The binder covered a largely nonpolar patch on a response regulator from Spirulina, formed by one face of a helix near the target's N-terminus and a neighbouring stretch near its C-terminus, with acidic residues around the rim.

Target sequence: MKRRILLIDDDADVRSVVKLCLEMSQDWFVQAASSGMEGCAIAAHHPFDAILLDVMMPDLDGIATLERLRQQPQTQTVPVIFLTAKDPTEYEVFQGYDVQGVLSKLIEPLQFAAQVATLLDWPL

Starting binder, a 76-residue minibinder: SEDEELLRQLRRHKRKLREMLEDGSTGSPEVLAFLEAARRELIPQGKNLTPEARKEWEEVRALIEEAIEQARRKQQ

Backbone model:
């Protein structure tokens, strides 16, 4: 039984690397979307166990994307983790949003899936 | 057990690195940076391993070095 993760990030190289990090460490299925609008559309038609969401996107940013996801019936309760290029000491700006946590895009590749699982309370 | 989980992860890393090398999917600067970070992260994991886990760890390490070399050639 594979976990299904939606990754929403507008950078094609980041999408490839994050997908590789997750799938290299865990038997998870990762589907990627290149924008908040595409991510919302995909998530409206396919179930996901979690969403990794880039905060800094040019068209529909991550906060606006989160708001849309919470208005869609199929994704209202799906856990979301924000991805950011910011230093962890700057995560306080994301306090109060309906997310399970925040992770840096400055990834420790072999630990990244474990960090995701910890935030989601998933067994490894 | 913890030993079985480590072996499972090392074997999965080995399989995925081989797929990456075979597909040639090492061509971006971001993938090279990922591989270099993975190499750095892997080194401390090489402590206190059972003989079976050490064999797998050595193979994963070798595959990462090969993938880095392939990626660097594509940067030229």
């Amino acid at each position: 039984m594979k976990r299904r993760i939606l990754l929403i990030d507008d950078d094609a190289d980041v999408r490839s690397v994050v997908k590789l990090c997750l799938e290299m460490s865990q038997d998870w299925f990762v589907q990627a979307a290149s924008s908040g609008m595409e991510g919302c559309a995909i998530a409206a038609h396919h179930p996901f166990d979690a969403i990794l969401l880039d905060v800094m996107m040019p068209d529909l940013d991550g906060i606006a994307t989160l708001e849309r996801l919470r208005q869609q019936p199929q994704t209202q309760t799906v856990p979301v983790i924000f991805l950011t290029a910011k230093d962890p000491t700057e995560y306080e700006v994301f306090q109060g949003y309906d997310v399970q946590g925040v992770l840096s895009k400055l990834i420790e590749p072999l630990q990244f899936a474990a960090q995701v699982a910890t935030l989601l309370d998933w067994p490894l | 057990s913890e030993d079985e989980e480590l072996l499972r992860q090392l074997r999965r890393h080995k399989r995925k690195l081989r797929e990456m090398l075979e597909d040639g999917s090492t061509g971006s600067p971001e993938v090279l940076a990922f591989l270099e970070a993975a190499r750095r992260e892997l080194i401390p994991q090489g402590k206190n391993l059972t003989p079976e886990a050490r064999k797998e760890w050595e193979e994963v390490r070798a595959l990462i070095e090969e993938a880095i070399e392939q990626a660097r050639r594509k940067q030229q």

All structures here were computed, and each change in binding reflects how a predictive model rated the interface, not a measurement.

The patch comprised the target's Val17, Leu20, Cys21, Met24, Pro109 and Leu110, bordered by Asp13, Glu23 and Glu108. The binder's first helix brought Arg12, His13 and Lys16 up to the area around target Met24, while its second laid Phe34, Ala38 and Glu41 across the patch. This design was the first running best. All replacements were in the binder.

## Mutant 1: S28Y and A38W

S28Y with A38W was expected to leave affinity about the same. Tyr28 lay against target Ala12, Asp13 and Ser16, where serine had only grazed Asp13. Trp38 kept alanine's contact with target Pro109 but traded Leu110 for Met24. The added bulk brought no net benefit, and the starting design stayed.

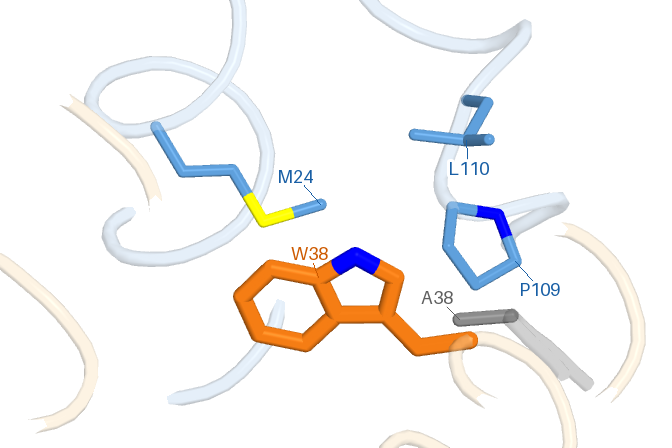
A38W beside target Met24, Pro109 and Leu110, with the old side chain gray, the new one orange and target residues blue. The close-ups each come from a single predicted structure, whose polar contacts are dashed; the description keeps to bonds found in a majority of the models.

## Mutant 2: A38V and E41D

Predicted affinity hardly moved with A38V and E41D, and neither was kept. Binder Glu41 had hydrogen-bonded to the target's Leu110 backbone and to Gln111; the shorter aspartate only brushed Leu110, and Val38 skimmed Met24 and Leu110. The binder shifted, and its Lys16 gained a salt bridge to target Glu23, perhaps offsetting the losses.

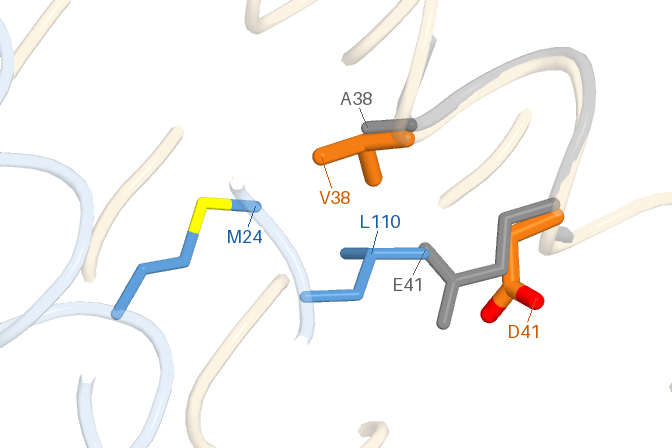
E41D and A38V near target Met24 and Leu110, with the old binder laid onto the new pose.

## Mutant 3: E30I and F34Y

The mutant carrying E30I and F34Y was expected to be a weaker binder. It could not be placed reliably on the target, so its contacts were uncertain. Binder Glu30 had sat near target Asp13, and Phe34 among target Val17, Leu20, Cys21, Met24 and Pro109. Such greasy surroundings may have had little to offer a tyrosine hydroxyl.

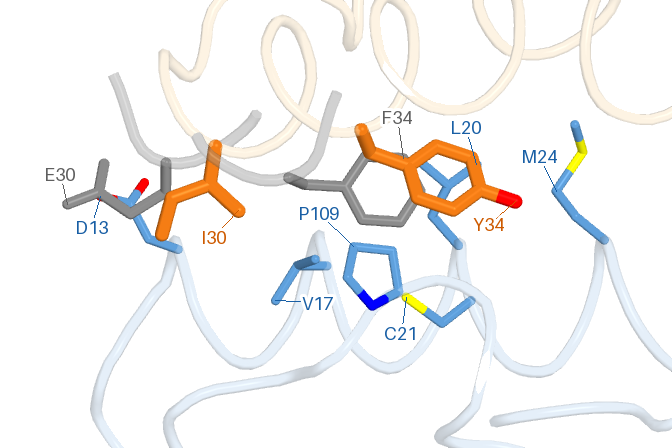
F34Y and E30I with target Asp13, Val17, Leu20, Cys21, Met24 and Pro109.

## Mutant 4: F34H and A38I

Together, F34H and A38I were expected to reduce affinity. Again the docking was uncertain. Histidine would put a smaller, polar ring in the nonpolar site of binder Phe34, and isoleucine a branched side chain where Ala38 had met target Pro109 and Leu110. Either could have been responsible.

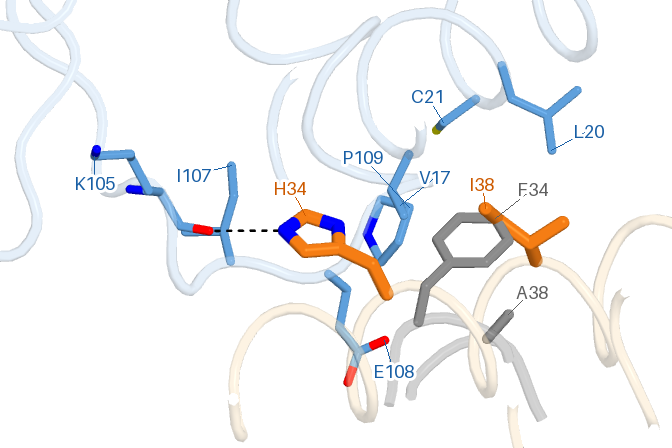
F34H and A38I with target residues including Val17, Leu20, Cys21 and Pro109.

## Mutant 5: E41A and L42K

E41A and L42K gave what was expected to be a weaker binder, with no dependable binding arrangement. Alanine could not make Glu41's hydrogen bonds to target Leu110 and Gln111, and lysine introduced a charge where binder Leu42 had rested on Leu110. Both plausibly loosened this end of the interface.

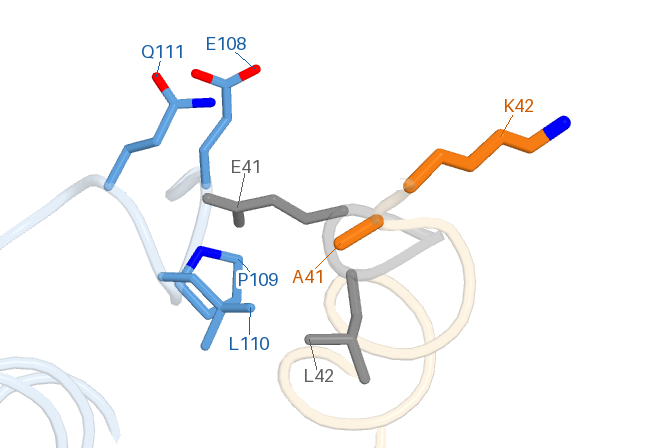
E41A and L42K near target Glu108, Pro109, Leu110 and Gln111, with the mutant laid onto the earlier pose.

## Mutant 6: S25K and E30I

S25K with E30I was expected to enhance affinity, and this became the running best. Binder position 25 made no lasting target contact as serine or lysine. Glu30 had held its negative charge close to target Asp13, whereas Ile30 packed against target Val17. Relief of that repulsion was the likeliest explanation, though the lysine could have helped indirectly. The result also cast suspicion on F34Y in mutant 3.

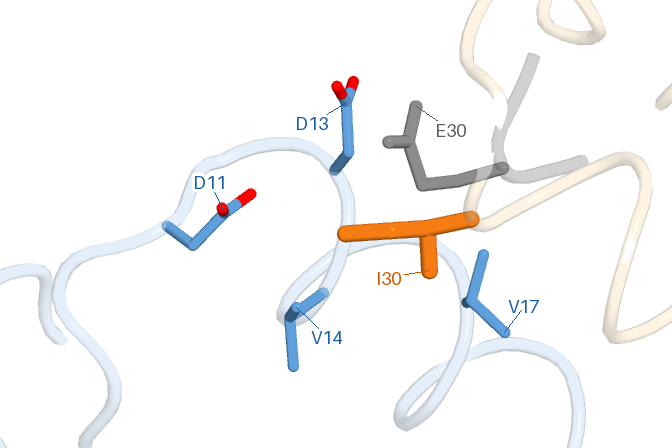
E30I beside target Asp11, Asp13, Val14 and Val17.

## Mutant 7: A38L and L42M

With A38L and L42M, the design was expected to be a much stronger binder. In the running best, Ala38 had reached only target Leu110; Leu38 spanned Met24, Pro109 and Leu110. Met42 touched Leu110 more lightly than leucine had, and binder Phe34 picked up target Ile107. Leucine probably filled the space between the two halves of the patch, although its effect was not isolated. Both replacements were carried forward.

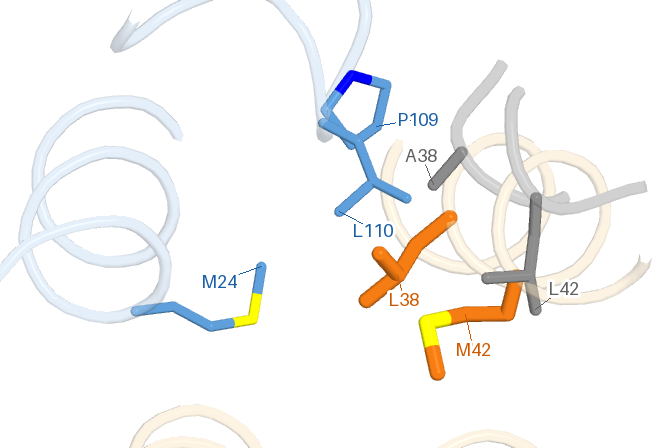
A38L and L42M against target Met24, Pro109 and Leu110.

## Mutant 8: R12K and I30L

R12K and I30L were expected to reduce affinity and were dropped. Binder Arg12 had lain along target Glu23, Met24 and Gln26, hydrogen-bonding to the backbone of target Ser25. Lys12 packed only on Met24 and bonded to the Gln26 backbone instead. Ile30, by now resting on target Asp13, gave way to a leucine that also reached Val14 and Val17, so the loss more likely came from removing arginine's broad guanidinium group.

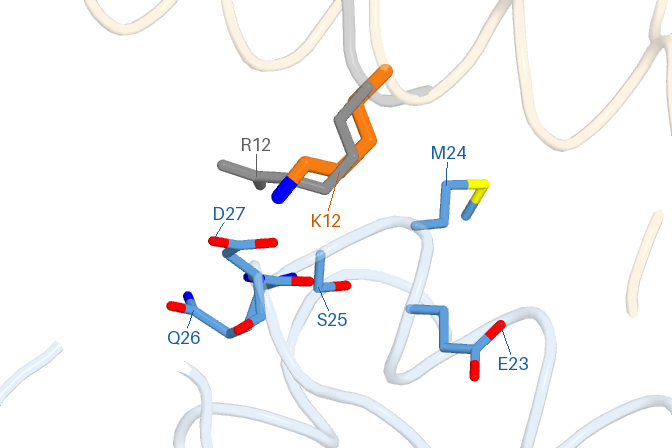
R12K beside target Glu23 through Asp27.

## Mutant 9: R12I and I30L

A large drop in affinity was expected from R12I with I30L. Ile12 touched target Met24 and Asp27 but could not hydrogen-bond through its side chain, while Leu30 met Asp13 and Val17. Binder Phe34 lost target Ile107, and Leu38 lost Pro109. Since mutant 8 shared I30L, isoleucine appeared to suit position 12 even less than lysine.

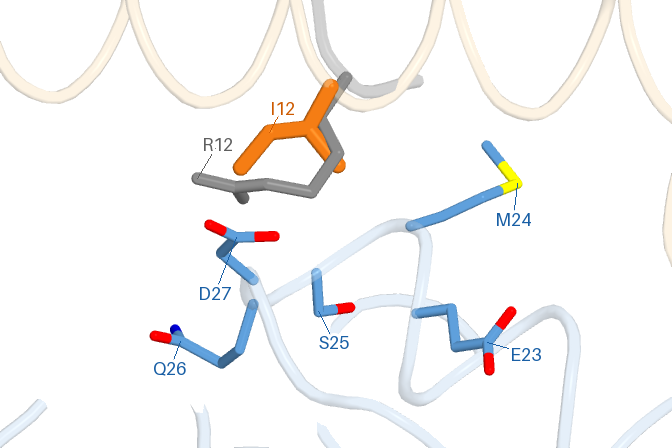
R12I beside target Glu23 through Asp27.

## Mutant 10: F34Y and E41D

Combining F34Y and E41D was expected to reduce affinity sharply. Tyr34 gained target Met24 but gave up Val17 and Ile107, and Asp41 lost the hydrogen bond to the target's Leu110 backbone. E41D had been tolerated in mutant 2, so the tyrosine was the stronger suspect, though that earlier background differed.

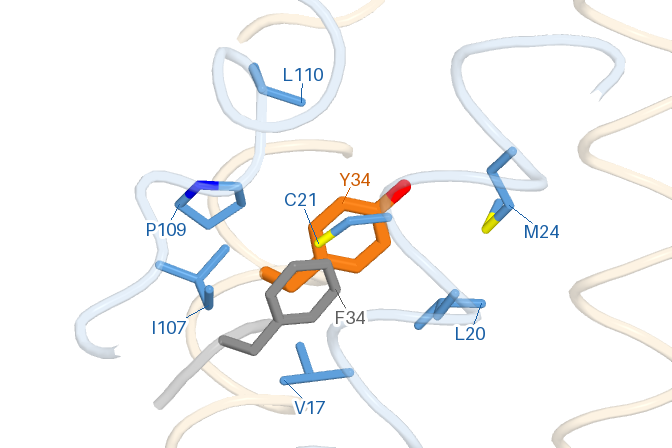
F34Y among target residues including Val17, Leu20, Cys21, Met24 and Ile107.

## Mutant 11: H13Y and V31I

No real change in affinity was expected from H13Y and V31I, so the running best stood. Tyr13 kept histidine's packing on target Met24 and Leu110 but not its hydrogen bond to the Met24 backbone. Ile31 touched target Val17 just as valine had. Both positions seemed to accept a little extra bulk.

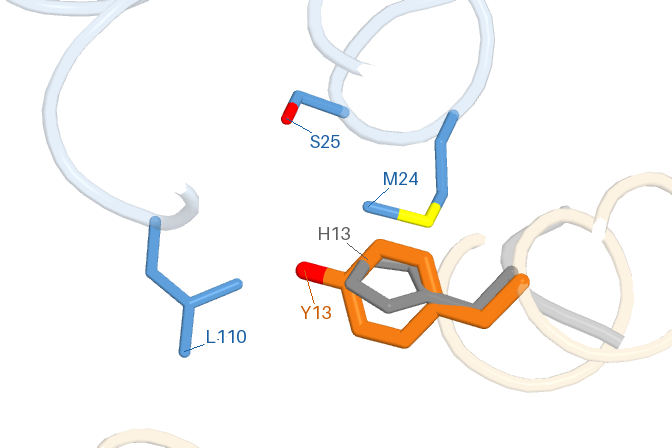
H13Y near target Met24, Ser25 and Leu110.

## Mutant 12: I30E and L38A

I30E and L38A, both returns to starting residues, were expected to make a far weaker binder. No trustworthy complex emerged. Presumably glutamate restored the repulsion with target Asp13, while alanine vacated the space among Met24, Pro109 and Leu110. Binder Lys25 and Met42 were not enough to sustain the earlier gains.

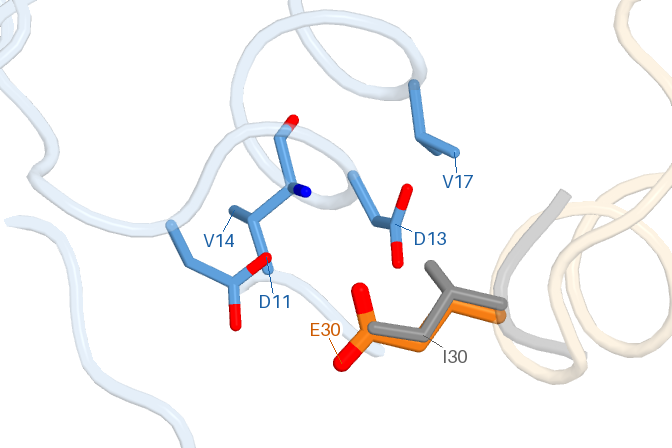
I30E beside target Asp11, Asp13, Val14 and Val17.

## Mutant 13: R12L and K16T

The pair R12L and K16T was expected to reduce affinity greatly, and the binder's position became uncertain. Leucine could not reproduce arginine's hydrogen bond to the target backbone, nor threonine the salt bridge from Lys16 to target Glu23. Removing both positive charges probably left the first helix poorly matched to this acidic edge.

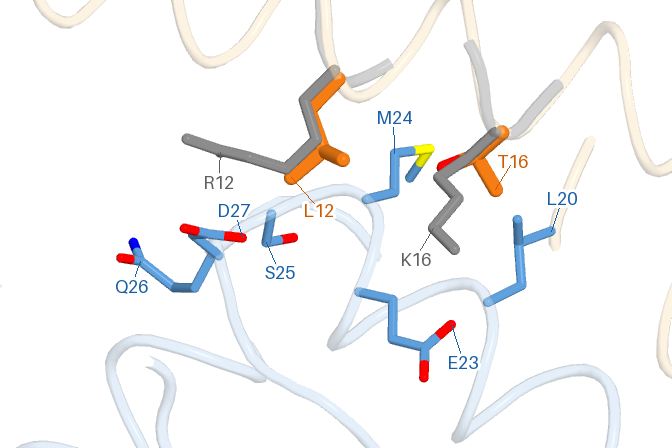
R12L and K16T near target Leu20 and Glu23 through Asp27, with the mutant laid onto the earlier pose.

## Mutant 14: S28R and E41A

A much weaker binder was expected from S28R and E41A. Arg28 replaced serine's hydrogen bond to target Asp13 with a salt bridge and also touched Ala12. Ala41 still met target Leu110 but lost the bond to its backbone, and binder Arg12 slipped off target Glu23. As in mutant 5, losing Glu41 may have been costly, even though it removed a like charge near target Glu108.

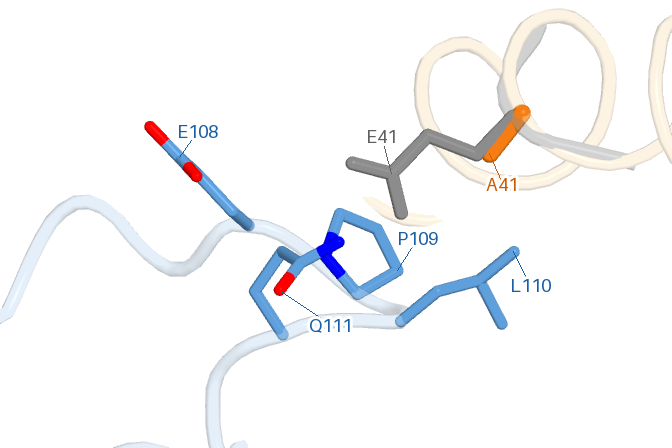
E41A beside target Glu108, Pro109, Leu110 and Gln111.

## Mutant 15: L17Y and A37S

L17Y with A37S was expected to reduce affinity markedly. Tyr17 packed on target Met24, which leucine had scarcely reached, and Ser37 kept alanine's contact with target Pro109. Binder Arg12 lost target Glu23, but the contacts did little to explain so large a drop. Serine's lower helix propensity, or crowding by tyrosine, may have mattered.

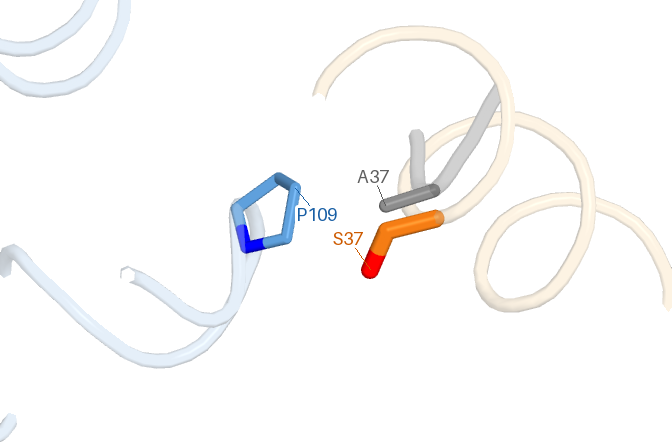
A37S against target Pro109.

## Mutant 16: R12M and L38H

The design with R12M and L38H was expected to be a far weaker binder. Met12 retained only target Met24, losing arginine's wider packing and backbone hydrogen bond. His38 touched the same target residues as leucine, but set a polar ring among nonpolar side chains. Either could have outweighed the hydrogen bond that binder Glu41 regained to target Gln111.

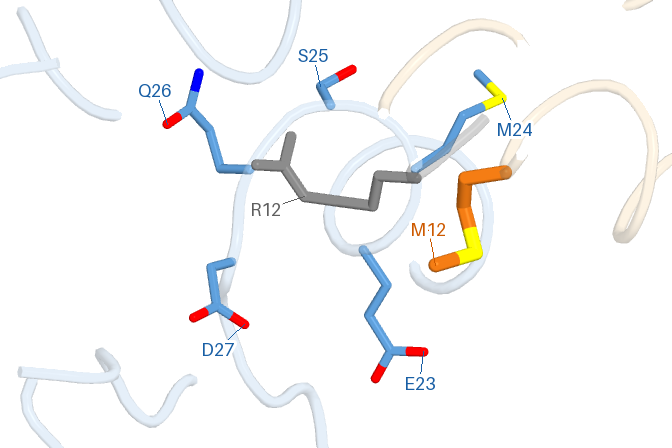
R12M beside target Glu23 through Asp27.

## Mutant 17: H13Q and N48G

H13Q and N48G were expected to enhance affinity, and both entered the running best. Gln13 packed on target Met24 without histidine's backbone hydrogen bond or Leu110 contact. Binder position 48, in a loop, had no persistent contact before or after. The contacts did not explain the gain; glycine might have eased the loop's conformation.

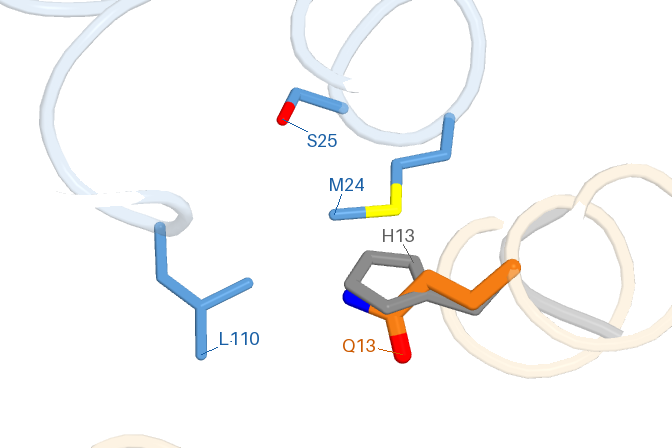
H13Q near target Met24, Ser25 and Leu110.

## The design and its target

The best design overall was mutant 17, carrying H13Q, S25K, E30I, A38L, L42M and N48G. It was expected to be a much stronger binder than the start, and its interface was modelled with confidence.

Final sequence: SEDEELLRQLRRQKRKLREMLEDGKTGSPIVLAFLEALRREMIPQGKGLTPEARKEWEEVRALIEEAIEQARRKQQ

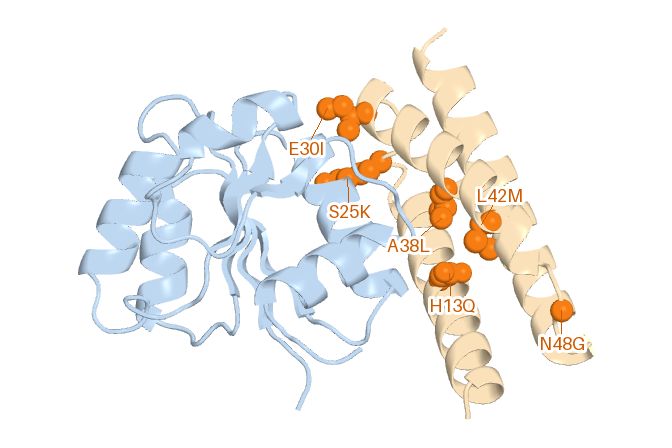
The final complex, with the target pale blue, the binder pale orange and side chains that differ from the start as orange spheres.

The predictions favored a nonpolar centre, with binder Phe34 against target Val17, Leu20, Cys21, Met24, Ile107 and Pro109, Leu38 spanning Met24, Pro109 and Leu110, and Ala37 on Pro109. Neither tryptophan nor valine at 38 accompanied a gain. Beside target Asp13, they favored uncharged isoleucine at binder position 30.

At the rim they favored long polar side chains: binder Arg12 reaching the target backbone around Ser25, Lys16 pairing with target Glu23, and Glu41 hydrogen-bonding to the target's Leu110 backbone and Gln111. Binder position 13 was more permissive, with glutamine in the best design.

Because replacements came in pairs, individual effects remained inferences, but the predictions argued against an acidic residue at binder position 30, tyrosine or histidine at 34, alanine or histidine at 38, alanine at 41, and each substitute tried for Arg12.